User: The target is ribosomal-protein-alanine acetyltransferase from Arenicella, possibly just one domain.

Target sequence: MSSALQQMILDQGIELRDMQDADLAAVLQIEQAAQMSPWGRLSFEEALTSDYVCRVLCCQRQVLAYHICSSVLDEVQILNVVVAPTAQGVGLGHRLLHDVLELAAARACNTLFLEVRLSNQKAQNLYRQWQFEQIAVRKHYYSTPHGDREDALIFVRRIVD

Starting minibinder: MTDAELFRKNPEAIKAWFKENGIVATSPEYDLDNPPEPDDPEKAARMYRLFLAIYFGRLPAGQ

Structure prediction before any mutation:
């Protein structure tokens, strides 16, 4: 499965582009498969009609990954970074973060913020590789499927001292 | 008005908001429980910007 997708990516390449309404069915499918508390369709529709930056990574019109960011003043907030489970392990998360950093540079932003579940070690490791550091904990912020709540970790990267 | 000056106008309200929302610092640069020294405007600005990022950076409804 993963090697067939890897071969298609090598043969056809990956496109990074703005998310569009036509992508939402695929995005929702990925969101529900990848996230513990997935956004609903309305949340993505609101993001697309806002001043958020919503980008997808595609191969042959197949959406494989996406990010949603906002920027206010000189700060970027990473609201969602998701790779389809079937497309994980081939560097798409790194491609998304590279685009986010290019966004920050293009808008002269000097700080990036995000929140991530305590239990999401994979995402935390990715963010640390991209020079994000944990600066705070938001206790009992995220719902879990078991009816309790889980801490969020707040990560920051500063680009200029 | 600088971010440090804005933080200084409402430091107790901002600190109370962090506490009410269960936000606990794990970095000395963002030590929310220890207000910046009077001559440390960069720490004050960082704490105010952290407040803004958390307060306004929420996802749209649908969680």
């Amino acid at each position: 499965m993963s090697s067939a997708l890897q071969q298609m990516i090598l043969d056809q390449g990956i496109e990074l582009r703005d998310m569009q309404d036509a992508d939402l069915a695929a995005v929702l499918q990925i969101e529900q498969a990848a996230q513990m508390s997935p956004w609903g369709r309305l949340s993505f529709e609101e993001a697309l009609t806002s001043d958020y930056v919503c980008r997808v990574l595609c191969c042959q019109r197949q959406v494989l990954a996406y990010h949603i960011c906002s920027s206010v003043l000189d700060e970027v907030q990473i609201l969602n970074v998701v790779v389809a489970p079937t497309a994980q392990g081939v560097g798409l998360g790194h491609r998304l973060l590279h685009d986010v950093l290019e966004l920050a540079a293009a808008r002269a932003c000097n700080t990036l913020f995000l929140e991530v579940r305590l239990s999401n070690q994979k995402a935390q490791n990715l963010y640390r590789q991209w020079q994000f550091e944990q600066i705070a904990v938001r206790k009992h912020y995220y719902s879990t499927p078991h009816g309790d709540r889980e801490d969020a970790l707040i990560f920051v990267r500063r680009i200029v001292d | 008005m600088t971010d440090a000056e804005l933080f200084r106008k409402n430091p107790e309200a901002i600190k109370a908001w962090f506490k009410e929302n269960g936000i606990v610092a794990t970095s000395p640069e963002y030590d929310l429980d220890n207000p910046p020294e009077p001559d440390d405007p960069e720490k004050a600005a960082r704490m105010y910007r952290l407040f803004l990022a958390i307060y306004f950076g929420r996802l749209p409804a649908g969680q």

All structures and binding effects here are computed predictions, presumably reasonable but not measured.

The first trial is Arg49→Lys. This helix 3 arginine forms salt bridges with target Asp74 and Glu75. Would the swap improve predicted binding?

Model: No, it's a lateral change, and the baseline stays. Lysine keeps the Asp74 bridge and rests against Glu75, so either positive side chain seems adequate here.

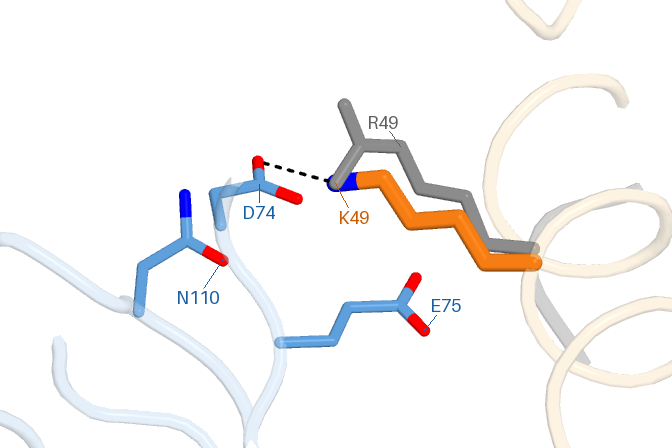
Arg49→Lys near target Asp74 and Glu75, with the old side chain gray, the new one orange and target residues blue. Dashes in these pictures mark polar contacts in a single prediction; a bond that most other predictions lack is treated as absent in the text.

User: Binder Leu59, in the tail loop, lies against target Trp39. What is the net predicted effect of Leu59→Ile?

Model: Essentially none, so the baseline stands. Isoleucine only grazes target Ser43 and Tyr52, and the Trp39 contact seems dispensable.

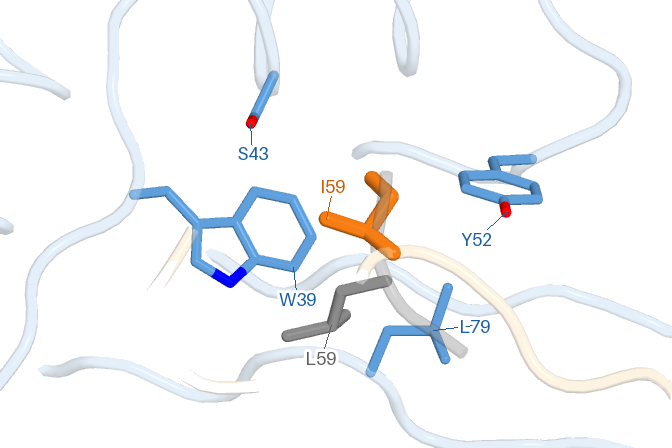
Leu59→Ile with target Trp39, Ser43 and Tyr52.

User: Binder Glu29 pairs with target Arg158, while binder Leu52 and Ala61 have no stable contacts. Tighter or looser after Glu29→Ile + Leu52→Met + Ala61→Val?

Model: Looser, the prediction says, so they are dropped. No reliable pose emerges. Losing the charge pair could matter, but no mutation is isolated.

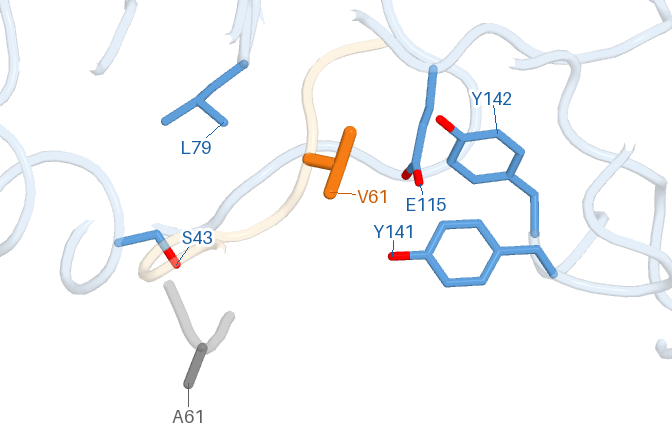
Ala61→Val overlaid on the earlier pose, near target Glu115 and Tyr141.

User: Back to the leucine against target Trp39: what verdict would you give Leu59→Trp?

Model: Neutral; predicted binding is flat, and leucine stays. Tryptophan lies against target Leu79, Glu115 and Tyr141 instead, suggesting an adaptable tail.

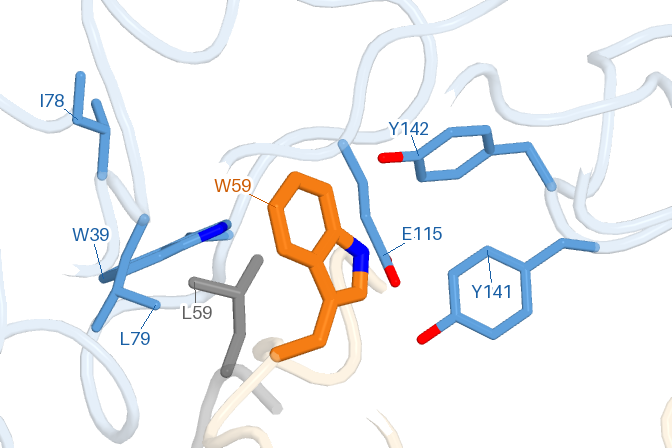
Leu59→Trp with target Trp39, Leu79, Glu115 and Tyr141.

User: Binder Gly22 makes a backbone hydrogen bond with target Lys139, Glu29 pairs with target Arg158, and Ala61 has no steady partner. Say whether Gly22→Pro + Glu29→Asp + Ala61→Ser raises predicted binding.

Model: It doesn't; it lowers it, and the baseline stays. The pose is uncertain. Proline restricts the backbone and aspartate shortens the acid's reach, so either might contribute.

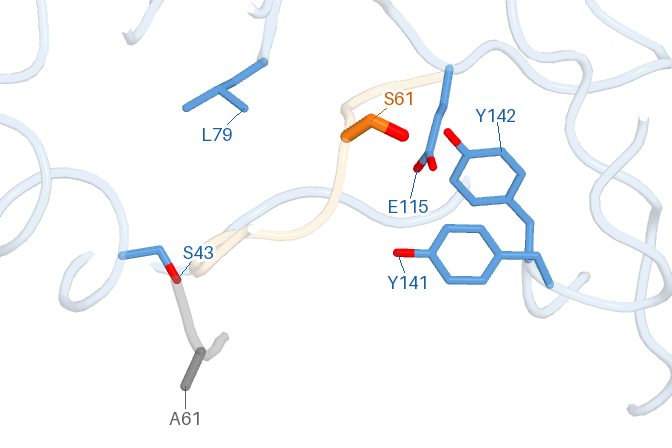
Ala61→Ser overlaid on the earlier pose, near target Glu115 and Tyr141.

User: Binder Ala25, on the strand, brushes target Ile135 and Ala136. Arg46, on helix 3, sits near target Arg158, and Ala61 remains free. Would Ala25→Tyr + Arg46→Tyr + Ala61→Thr improve on the baseline?

Model: No, it's a predicted setback and isn't kept. Without a dependable pose, the cause is unclear.

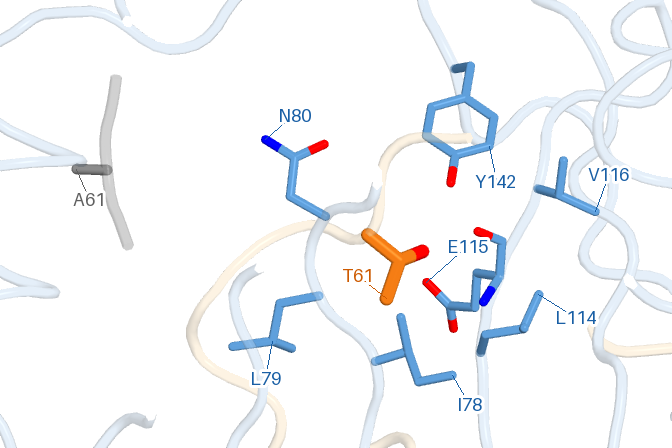
Ala61→Thr overlaid on the earlier pose, near target Leu79 and Glu115.

User: Besides that lightly touching Ala25, the binder has Leu50 against target Ile135, and Pro60 against target Trp39, Ser43 and Tyr52. What is the net effect of Ala25→Phe + Leu50→Phe + Pro60→Arg?

Model: A net gain in predicted binding, making this the baseline. Phe25 rests on target Ala136, Phe50 spans target Phe113, Ile135 and Ile154, and Arg60 skims target Leu79. The rings plausibly cover the hydrophobic surface better, though no mutation earns individual credit.

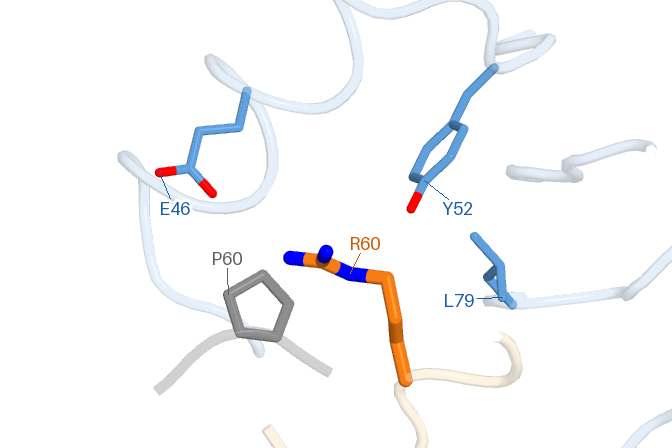
Pro60→Arg near target Glu46, Tyr52 and Leu79, with the old binder overlaid on the new pose.

User: Binder Asn21, on helix 2, grazes target Arg138. Phe50 covers that hydrophobic patch, and Leu59 now meets target Gln77, Phe113 and Glu115. Tighter or looser after Asn21→Pro + Phe50→Ile + Leu59→Val?

Model: Much looser in the prediction, so the baseline stays. Pro21 has no stable contact, Ile50 leaves the patch for target Thr111, and Val59 just reaches target Tyr141. Lost packing or a proline-strained helix could be responsible.

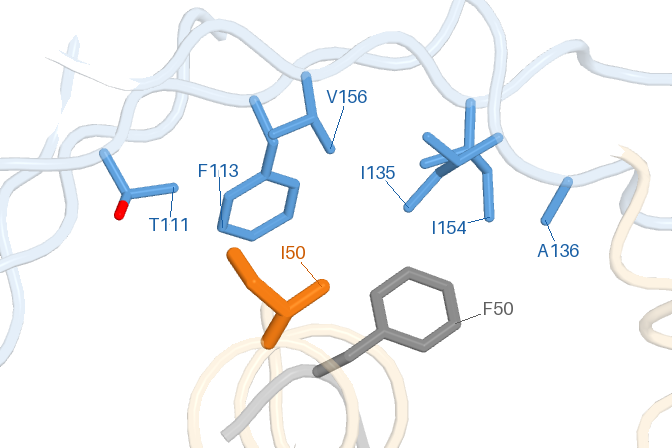
Phe50→Ile with target Thr111, Phe113, Ile135 and Ile154.

User: Binder Lys43 and Tyr55, on helix 3, lack steady contacts, while Ala61 brushes target Glu115, Tyr141 and Tyr142. Your verdict on Lys43→Arg + Tyr55→Lys + Ala61→Pro?

Model: Favourable; predicted binding goes up, and this becomes the baseline. Arg43 and Lys55 also lack steady contacts, and Pro61 skims target Trp39, Leu79 and Tyr142. Binder Ser27 and Gln63 gain backbone hydrogen bonds with target Ile135 and Arg117 respectively, so the benefit may be indirect.

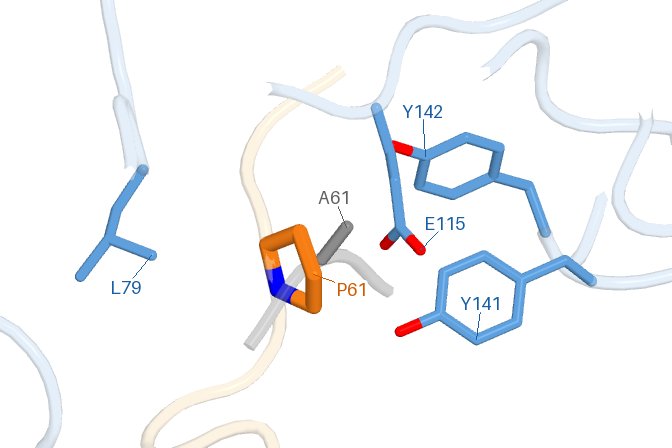
Ala61→Pro with target Leu79, Glu115, Tyr141 and Tyr142.

User: Binder Ile23, on the strand, leans on target Arg138. Say whether Ile23→Pro raises predicted binding.

Model: It doesn't; it lowers it sharply, and isoleucine stays. No trustworthy pose remains. Proline lacks a backbone NH and suits strands poorly, so it probably disrupts pairing with the target's strand.

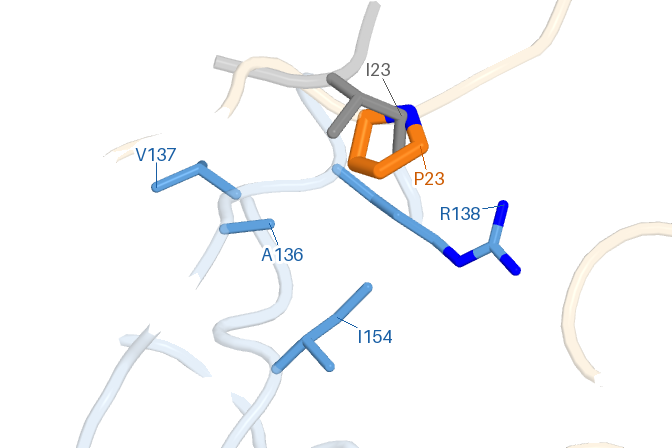
Ile23→Pro with target Ala136, Val137 and Arg138.

User: The binder's terminal Gln63 touches target Gln35 and Tyr142 and hydrogen-bonds with target Ser37, Arg117 and Asn120. Would Gln63→Lys improve on the baseline?

Model: No, it's predicted to be a lateral change and isn't adopted. Lysine only brushes target Ser37 and Trp39, so the glutamine's network seems to contribute little.

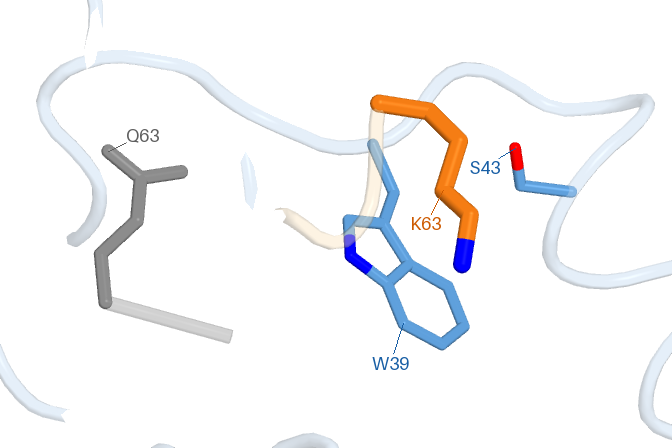
Gln63→Lys near target Trp39 and Ser43, with the old binder overlaid on the new pose.

User: Binder Ile23 contacts target Arg138, Phe50 contacts target Ile135 and Ile154, and Arg60 grazes target Tyr141. What is the net effect of Ile23→His + Phe50→Tyr + Arg60→Gln?

Model: A large net loss in predicted binding, so the baseline holds. The pose is unreliable. Adding polarity at positions 23 and 50 may spoil their packing, but the causes can't be separated.

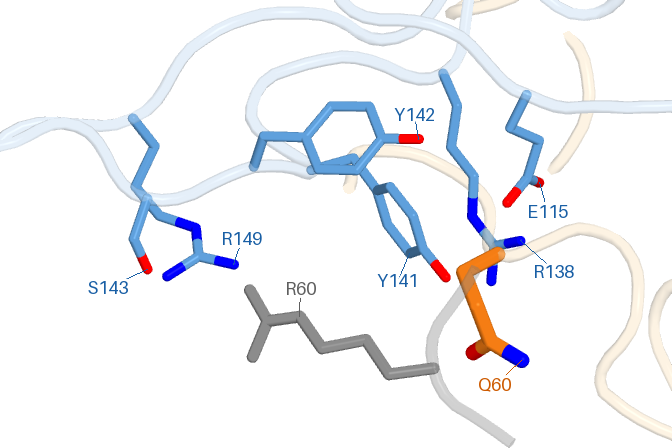
Arg60→Gln overlaid on the earlier pose, near target Glu115, Arg138 and Tyr141.

User: Binder Pro61 lightly touches target Trp39, Leu79 and Tyr142. Tighter or looser after Pro61→Ala?

Model: Neither, really, in the prediction, so proline stays. Alanine just grazes target Tyr52. Proline alone therefore seems unlikely to explain the gain when it arrived.

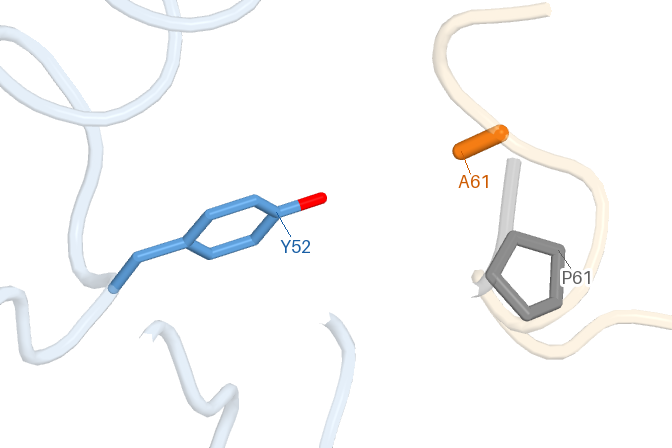
Pro61→Ala near target Tyr52, with the old binder overlaid on the new pose.

User: Binder Thr26, just past the strand, hydrogen-bonds with target Gln134 and the backbone of Ile135 and Ala136. Your verdict on Thr26→Val?

Model: Neutral; predicted binding is flat, and threonine stays. The similarly shaped valine nestles against target Gln134 and Ile135 and keeps the backbone bond with Ile135, so the hydroxyl appears optional.

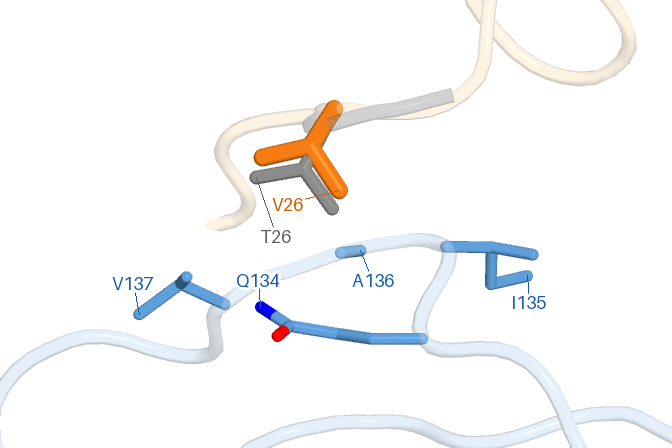
Thr26→Val with target Gln134, Ile135 and Ala136.

User: Binder Ile54, on helix 3, touches target Ile154. Leu59 skims target Tyr52 and Leu79, and Gln63 has its network around target Arg117. Say whether Ile54→Glu + Leu59→Met + Gln63→Asn raises predicted binding.

Model: It doesn't; it lowers it, so they are dropped. Glu54 pairs with target Arg138 but lies near target Glu115. Met59 meets target Trp39, Ser43 and Tyr52, and Asn63 bonds with target Glu115, Arg117 and Tyr127. Since positions 59 and 63 tolerate other mutations, replacing hydrophobic Ile54 with an acid is the likeliest cause.

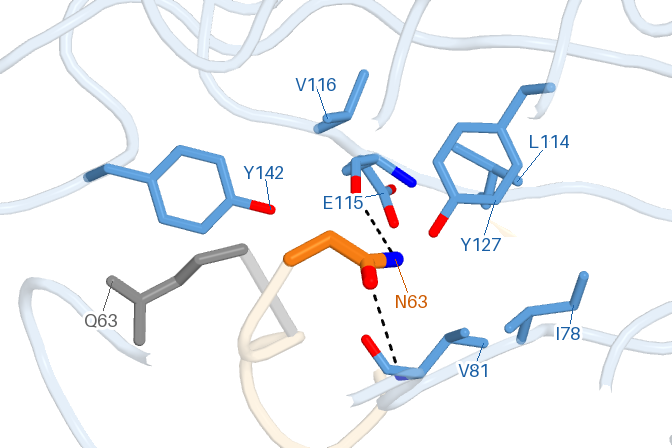
Gln63→Asn with target Glu115, Tyr127 and Tyr142.

User: Binder Pro11, on helix 2, and Lys55 have no steady partners, and Pro61 has only its glancing contacts. Would Pro11→Lys + Lys55→Tyr + Pro61→Ala improve on the baseline?

Model: No, it's a major predicted setback and is discarded. None of the new residues makes stable contact, yet the pose shifts and binder Phe50 loses target Ile154. Pro61→Ala is neutral alone, which points toward the other mutations or the combination, perhaps acting through the binder's fold.

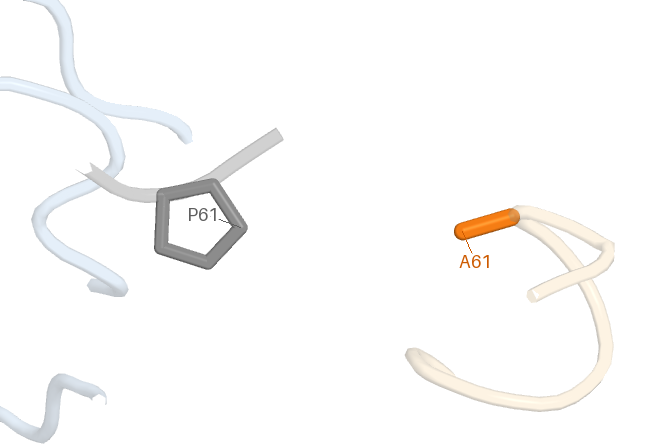
Pro61→Ala, with the old binder overlaid on the new pose and no target residue close enough to draw.

User: Binder Arg46 lies against the like-charged target Arg158, Phe50 contacts target Ile135 and Ile154, and Leu59 skims target Tyr52 and Leu79. What is the net effect of Arg46→Glu + Phe50→Leu + Leu59→Tyr?

Model: A net loss in predicted binding, leaving the baseline unchanged. Glu46 forms a salt bridge with target Arg158, Leu50 touches target Phe113 and Ile135 but misses Ile154, and Tyr59 brushes target Ser37 and Trp39. Losing the ring at 50 may outweigh the better charge match.

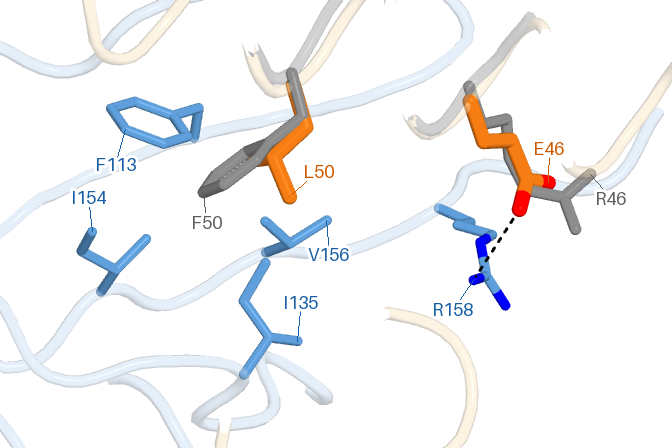
Phe50→Leu + Arg46→Glu with target Phe113, Ile135, Ile154 and Arg158.

User: Binder Phe18, on helix 2, has no steady target contact. Tighter or looser after Phe18→Tyr?

Model: Tighter, as predicted, and it becomes the baseline. Tyr18 has no steady contact either, so the effect is presumably indirect. Binder Tyr30, Arg58 and Leu59 gain contacts with target Val156, Tyr52 and Trp39 respectively, while others are lost, leaving the cause unclear.

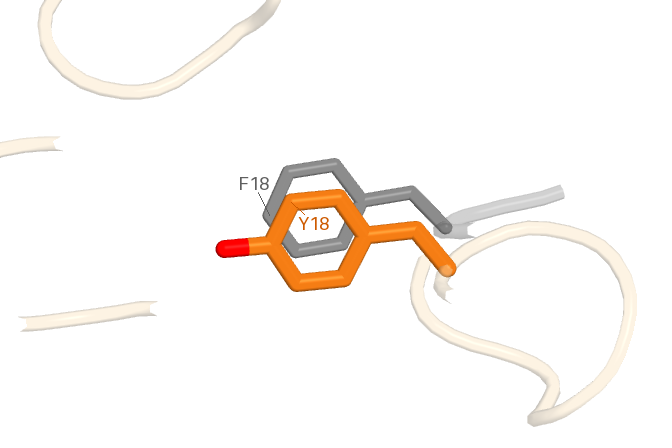
Phe18→Tyr, with no target residue close enough to draw.

User: Which design is best overall, and what does this target want?

Model: That latest baseline, which has a confidently modelled interface and far better predicted binding than the start. It carries Phe18→Tyr + Ala25→Phe + Lys43→Arg + Leu50→Phe + Tyr55→Lys + Pro60→Arg + Ala61→Pro.

Final sequence: MTDAELFRKNPEAIKAWYKENGIVFTSPEYDLDNPPEPDDPERAARMYRFFLAIKFGRLRPGQ

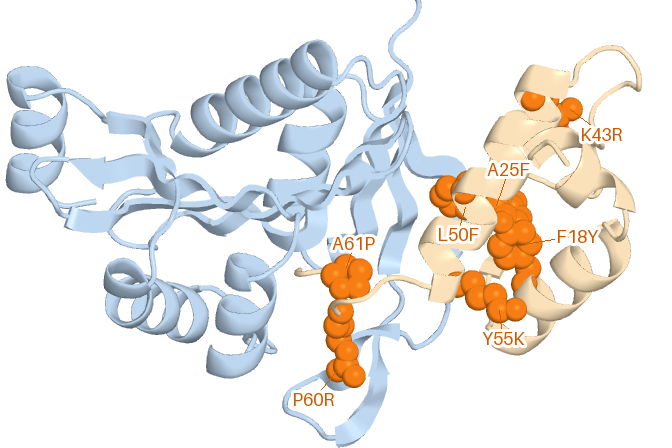
The final complex, with the target pale blue, the binder pale orange and side chains that differ from the start as orange spheres.

The predictions favor backbone pairing between binder residues 22–27 and target residues 135–139, with Ile23 against target Arg138 and Phe25 on target Ala136. They also favor hydrophobic cover of target Phe113, Ile135 and Ile154 by binder Phe50, Ala53 and Ile54. Every variant replacing Phe50 fares worse, though always alongside other mutations.

Around that core, the favored design has a positive residue at 49 for target Asp74 and glutamate at 29 for target Arg158. Tyrosine is preferred to phenylalanine at 18, while positions 26, 59, 61 and 63 tolerate the single mutations tried. The predictions argue most clearly against proline in the binder's strand and, more tentatively, against smaller or more polar side chains at 50 or an acid at 54.